Engineer: How should a minibinder cover a site that mixes exposed leucine and isoleucine with positively charged side chains? The target is a replicative helicase loader/inhibitor from Bacillaceae.

Target sequence: MNKKQTIEVFKTIRDVFPSFEVTQRKIDLWTSLLKNDNPALVMRNTENHLKNEKFPPAIAHISAPKSYEMEKKAYQLKVKKWEEEARGESSSRKISTIESSKER

Starting binder: MSRKEKLKELFKKLRELMREVLAEFGGKSPDLESVIMYLSKKLKEEDYNPDVIEPLIDFLRDEIEEVEDEEARKKFLRRLERIEREYEKVR

Backbone model:
């Protein structure tokens, strides 16, 4: 993401939360931390947060993986969760999957 | 220690220092809270992009400069300087 795209995200947030503070410092910080994130996914995560939550997003709520392999892993995790729910198994595996790396 | 493990330790040290600076502000800094959550997410995902470390250091330096207690501010700056030196070795 570049600075212009970060500003677009902030405008989108302010459409729902007019009191969301925007400073040059915040623009620069979020641009730097989201620099390698996919801008379309960041915007989608922002819009999803705004639909579902009653508070403005933090950086963590909108950050997005850039690589195809991370998207593939995220989808595979979602499928696995659906299969567990269909079987009636425990749904508590989300955290362990995020910690996911099998040591080797 | 591998480069990934060194980067992980830098992320942990930054988050720990940020939590202490947040406590000095009475837990009332939305920007610090947001960045602490970001670091927690990156640690959980094992995503240690070195390109974010310098921006995080610059952000934290600016936050520390707002600490009114001079002794606390000096202590935090010394810890940040040690983190910055460790970053220069990994960069």
């Amino acid at each position: 993401m570049n600075k212009k795209q970060t500003i677009e995200v902030f405008k989108t947030i302010r459409d729902v939360f007019p009191s969301f503070e925007v400073t040059q410092r915040k623009i620069d910080l979020w641009t730097s931390l989201l620099k390698n994130d996919n801008p379309a996914l960041v915007m989608r995560n922002t819009e999803n947060h705004l639909k579902n939550e009653k508070f403005p997003p933090a950086i963590a709520h909108i950050s997005a993986p850039k690589s195809y392999e991370m998207e593939k892993k995220a989808y595979q995790l979602k499928v696995k969760k659906w299969e567990e729910e269909a079987r009636g198994e425990s749904s508590s595996r989300k955290i362990s999957t995020i910690e996911s790396s099998k040591e080797r | 220690m591998s480069r990934k493990e060194k980067l992980k330790e830098l992320f942990k040290k930054l988050r720990e220092l940020m939590r202490e600076v947040l406590a000095e502000f009475g837990g009332k800094s939305p920007d610090l809270e947001s960045v602490i959550m970001y670091l927690s997410k990156k640690l959980k995902e094992e995503d240690y992009n070195p390109d974010v470390i310098e921006p995080l250091i610059d952000f934290l330096r600016d936050e520390i400069e707002e600490v009114e207690d001079e002794e606390a501010r000096k202590k935090f700056l010394r810890r940040l300087e040690r983190i910055e030196r460790e970053y220069e070795k990994v960069r």

Analyst: It must bury the hydrocarbon while satisfying nearby charges. All structures and binding changes here are computed, with no measurement to confirm them. Residues are the binder's unless called the target's.

Engineer: Will the target be bound less tightly with tyrosine in place of Asp51 and lysine in place of Glu63, on helix 3?

Analyst: Yes, far less tightly, by prediction. Asp51 grazes target Asn36 and Glu63 forms a salt bridge with target Arg25, whereas the variant cannot be placed reliably. Lysine may repel that arginine, though either replacement could be responsible.

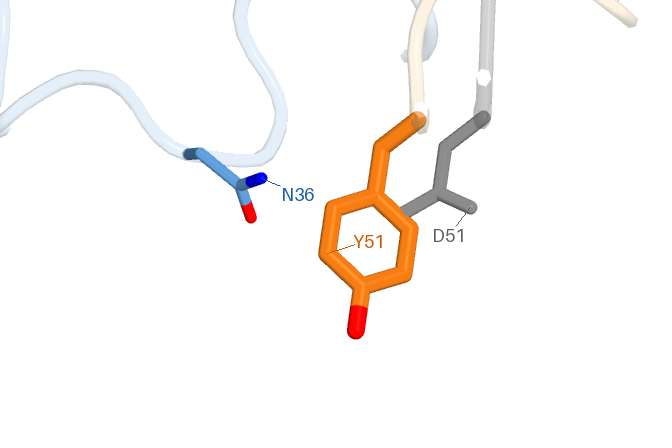
Tyrosine (orange) in place of Asp51 (gray), near target Asn36 (blue). In every panel, a dashed line is a polar contact in that particular model; a bond that most other predictions lack is treated as absent in the text.

Engineer: Does tyrosine in place of Phe11, on helix 1, strengthen the hold?

Analyst: No, predicted binding gets weaker. The binder shifts, but neither ring steadily contacts the target, so the contacts offer no explanation.

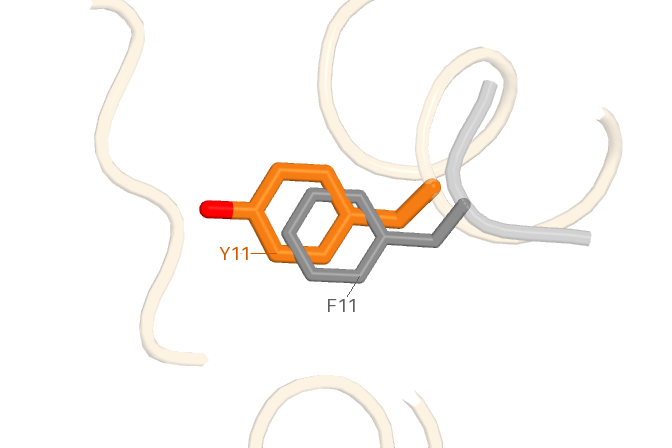
Tyrosine in place of Phe11, with no target residue nearby.

Engineer: Rank tryptophan in place of both Met37 and Lys41, on helix 2, against the starting design.

Analyst: The starting design is predicted to bind far more strongly. In a shifted pose, position 37 keeps target Ala60 but loses target Ala58 and His61. Position 41 trades hydrogen bonds to target Ala60 and Ser63 for packing against target Ser63 and Pro65. Bulky rings may substitute poorly for these flexible chains.

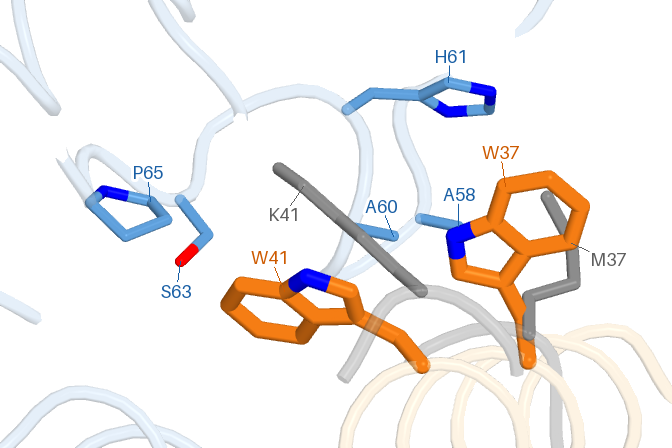
Tryptophans in place of Met37 and Lys41, with target Ala58, Ala60, His61, Ser63 and Pro65.

Engineer: Could tryptophan in place of Tyr38 and alanine in place of Asp62 cost some grip?

Analyst: No, the modelled grip tightens, and this design becomes the incumbent. On helix 2, Trp38 still lies against target Leu33 and Ile59, though tyrosine's hydrogen bond to the target backbone goes. Position 62 only skims target Arg25 either way. The larger ring plausibly suits the hydrophobic patch, but its contribution is not isolated.

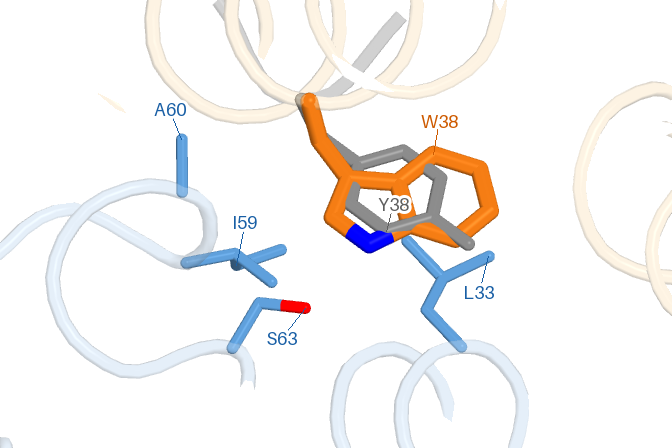
Tryptophan in place of Tyr38, with target Leu33, Ile59, Ala60 and Ser63.

Engineer: Will binding be less tight with glycine in place of Ser34, on helix 2?

Analyst: No, it is predicted to be tighter, and glycine stays. Serine's packing against target Ala58 and hydrogen bond to the backbone of target Ile59 give way to glancing contacts. Trp38 now reaches target Ala60, so removing the side chain may let the helix settle closer.

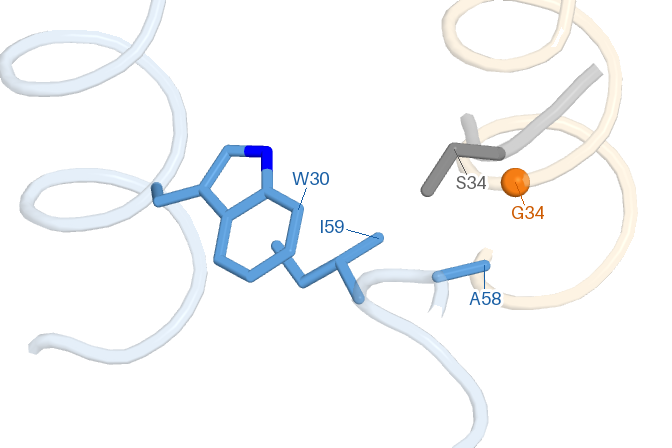
Glycine in place of Ser34, with target Trp30, Ala58 and Ile59.

Engineer: Do isoleucine in place of Val52 and arginine in place of Pro55 strengthen binding?

Analyst: No, computed binding gets much weaker. These helix 3 positions still meet target Leu33 and Ser32, respectively, leaving the loss unexplained.

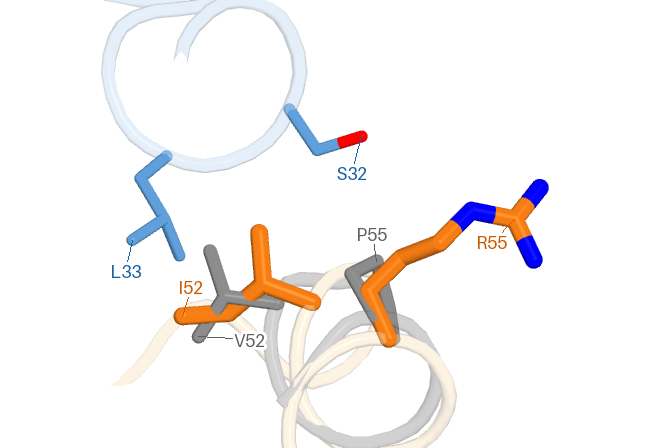
Isoleucine in place of Val52 and arginine in place of Pro55, with target Ser32 and Leu33.

Engineer: Which binds more strongly, the incumbent or a design with methionine in place of Val35 and leucine in place of Phe59?

Analyst: The incumbent, by a wide predicted margin. Where valine makes only slight contact, Met35 presses against target Leu29, Leu33 and Ile59, while position 59 keeps target Leu29. Crowding from helix 2 or losing the aromatic ring might outweigh the added packing.

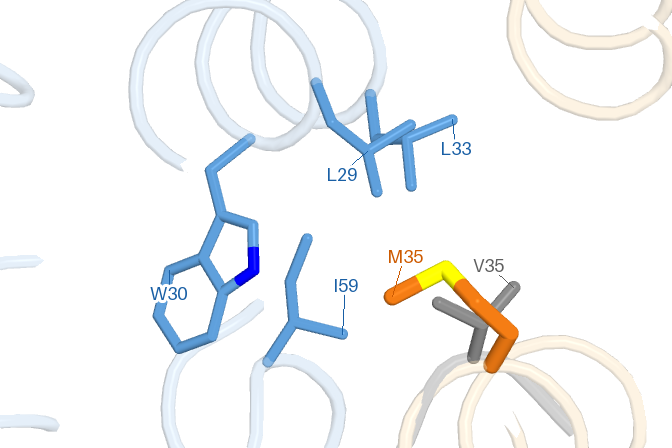
Methionine in place of Val35, with target Leu29, Trp30, Leu33 and Ile59.

Engineer: Could methionine in place of Gly34 and histidine in place of Lys42 loosen the grip?

Analyst: Yes, the predicted grip loosens greatly, and no dependable pose emerges. Lys42 has no lasting target contact, whereas Gly34 lies close to target Ala58, Ile59 and Ala60. Methionine may not fit there, although histidine could also contribute.

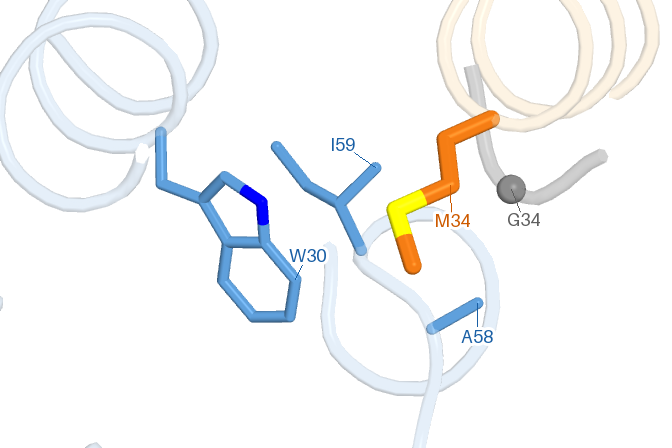
Methionine in place of Gly34, with target Trp30, Ala58 and Ile59.

Engineer: Will the target be held less tightly with valine in place of Leu56 and leucine in place of Phe59?

Analyst: Yes, less tightly in the prediction. Position 56 almost loses target Leu33, position 59 retains target Leu29, and Asp31 loses its salt bridge with target Lys26. Smaller side chains may leave this face of helix 3 underfilled.

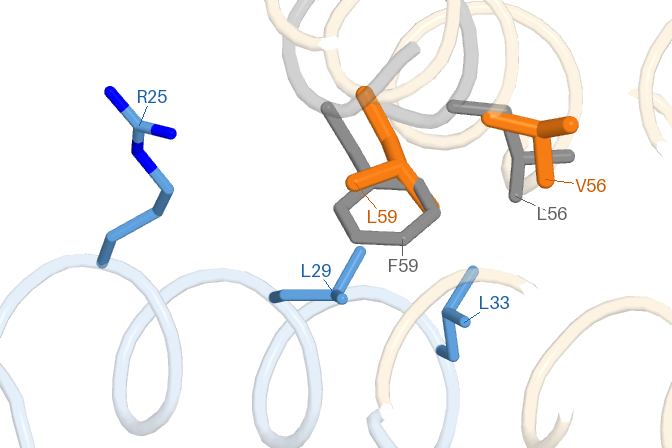
Valine in place of Leu56 and leucine in place of Phe59, with target Arg25, Leu29 and Leu33.

Engineer: Do phenylalanine in place of Met37 and isoleucine in place of Val52 strengthen the hold?

Analyst: No, modelled binding weakens sharply. Position 37 keeps target Ala60 and adds target His61, while position 52 stays against target Leu33. Those contacts don't account for the drop.

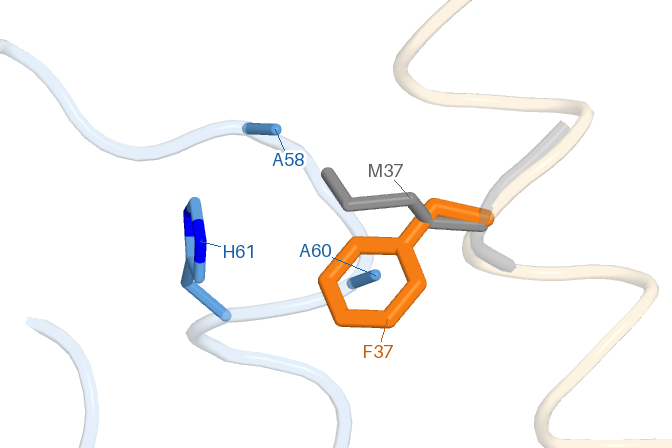
Phenylalanine in place of Met37, with target Ala58, Ala60 and His61.

Engineer: Rank a design with tyrosine in place of Lys42, proline in place of Glu45 and tyrosine in place of Ala62 against the incumbent.

Analyst: The incumbent is expected to bind more strongly. Tyr42 gains target Ala60, Ser63 and Pro65, and Tyr62 rests against target Arg25. However, the binder shifts, Trp38 and Lys41 lose contacts with target Ala60, and Val52 leaves target Leu33. Position 45 stays off the target, but proline may distort helix 2.

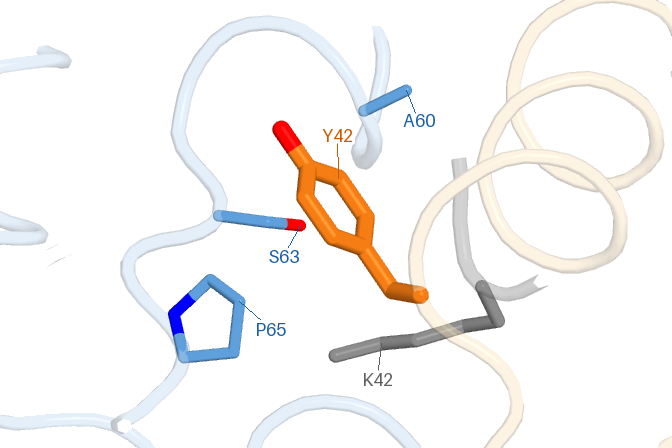
Tyrosine in place of Lys42, with target Ala60, Ser63 and Pro65.

Engineer: Could isoleucine in place of Val52 and leucine in place of Phe59 cost some grip?

Analyst: Yes, a great deal, by prediction, although their contacts with target Leu33 and Leu29 persist. Each replacement also appears in earlier losing designs, which suggests that side-chain shape matters, but neither appears alone.

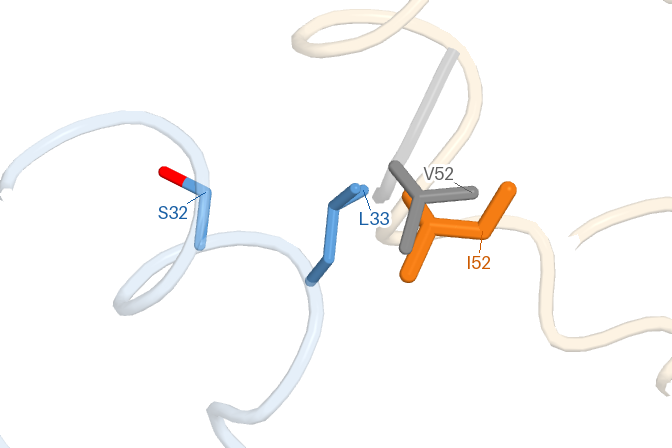
Isoleucine in place of Val52, with target Ser32 and Leu33.

Engineer: Will binding be less tight with asparagine in place of Ser29, glutamate in place of Pro30 and aspartate in place of Glu81?

Analyst: No, it is predicted to be about equally tight, so the incumbent stays. The pose moves, but these positions, in a loop, helix 2 and helix 4, have no steady target contact before or after.

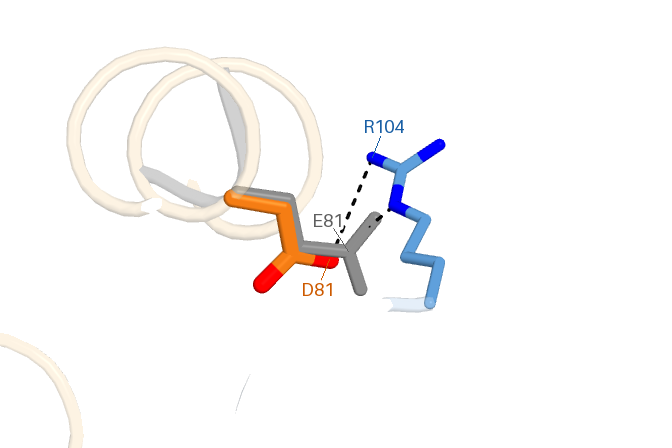
Aspartate in place of Glu81, near target Arg104, with the old binder overlaid on the new pose.

Engineer: Do glutamate in place of Asp31, tryptophan in place of Phe59 and aspartate in place of Glu63 strengthen binding?

Analyst: Yes, predicted binding strengthens, and all three are carried forward. On helix 2, Glu31 keeps the salt bridge with target Lys26, packs against it and target Trp30, and hydrogen-bonds to the latter. Trp59 retains target Leu29 and adds packing and a backbone hydrogen bond with target Arg25, whose salt bridge Asp63 preserves. Longer reach at 31 and a broader ring at 59 may both help.

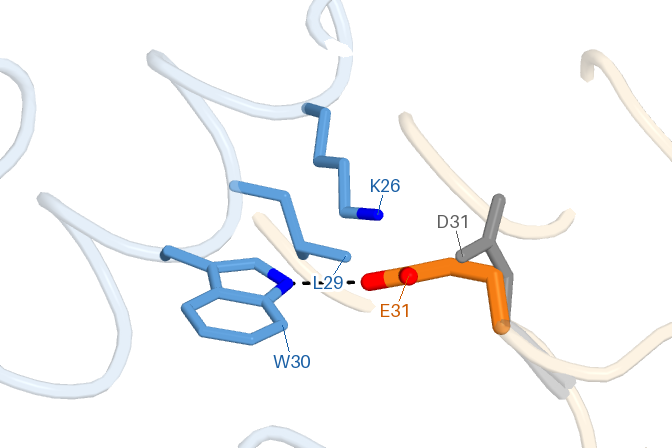
Glutamate in place of Asp31, with target Lys26, Leu29 and Trp30.

Engineer: Rank aspartate in place of Asn49 against the incumbent: which is stronger?

Analyst: Neither; they look equivalent in the prediction, so Asn49 stays. This loop position goes from brushing target Asn36 to hydrogen-bonding with it, perhaps gaining little over bonds to water.

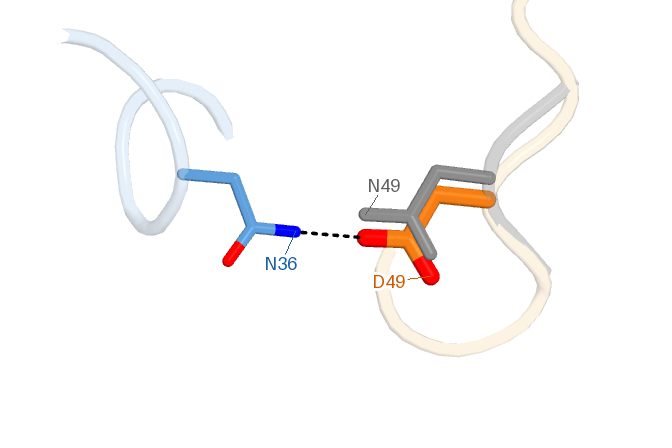
Aspartate in place of Asn49, beside target Asn36.

Engineer: Could glutamine in place of Trp59 cost some grip?

Analyst: Yes, the computed grip loosens greatly. Glutamine still touches target Leu29 but loses the packing and hydrogen bond with target Arg25, and Asp63's salt bridge goes too. The ring may hold that arginine in position.

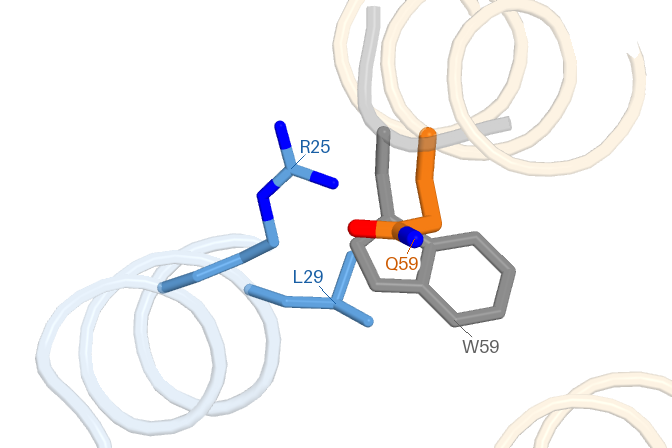
Glutamine in place of Trp59, with target Arg25 and Leu29.

Engineer: Which design is best overall?

Analyst: The one carrying Glu31, Gly34, Trp38, Trp59, Ala62 and Asp63. Its interface is modelled with confidence, and it is predicted to bind far more strongly than the start.

Final binder: MSRKEKLKELFKKLRELMREVLAEFGGKSPELEGVIMWLSKKLKEEDYNPDVIEPLIDWLRADIEEVEDEEARKKFLRRLERIEREYEKVR

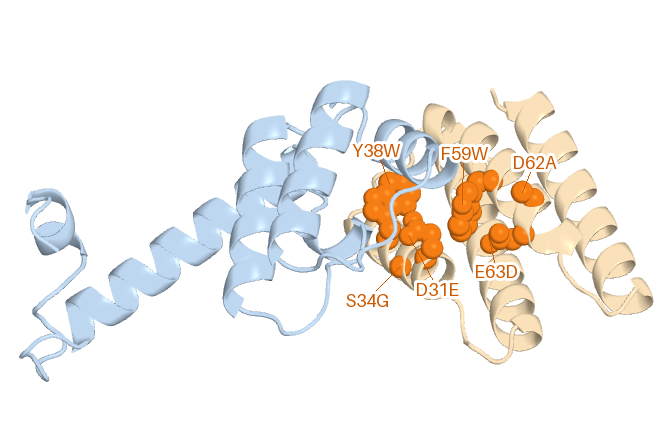
The final complex, with the target pale blue, the binder pale orange and changed side chains as orange spheres.

Engineer: What does this target want from a binder?

Analyst: The predictions favor large aromatics at 38, over target Leu33 and Ile59, and at 59, against target Arg25 and Leu29. They favor acids at 31 and 63, facing target Lys26 and Arg25, and glycine at 34. Among these, only Gly34 and Trp59 have support from single replacements. Met37, Val52, Pro55 and Leu56 complete the packing, while Lys41 bonds to the target backbone.

Judging from combined replacements, the predictions discourage bulk at 34, 35, 37 and 41, isoleucine at 52, smaller side chains at 56 and 59, and a positive charge at 63. An added contact alone is no assurance of better predicted binding.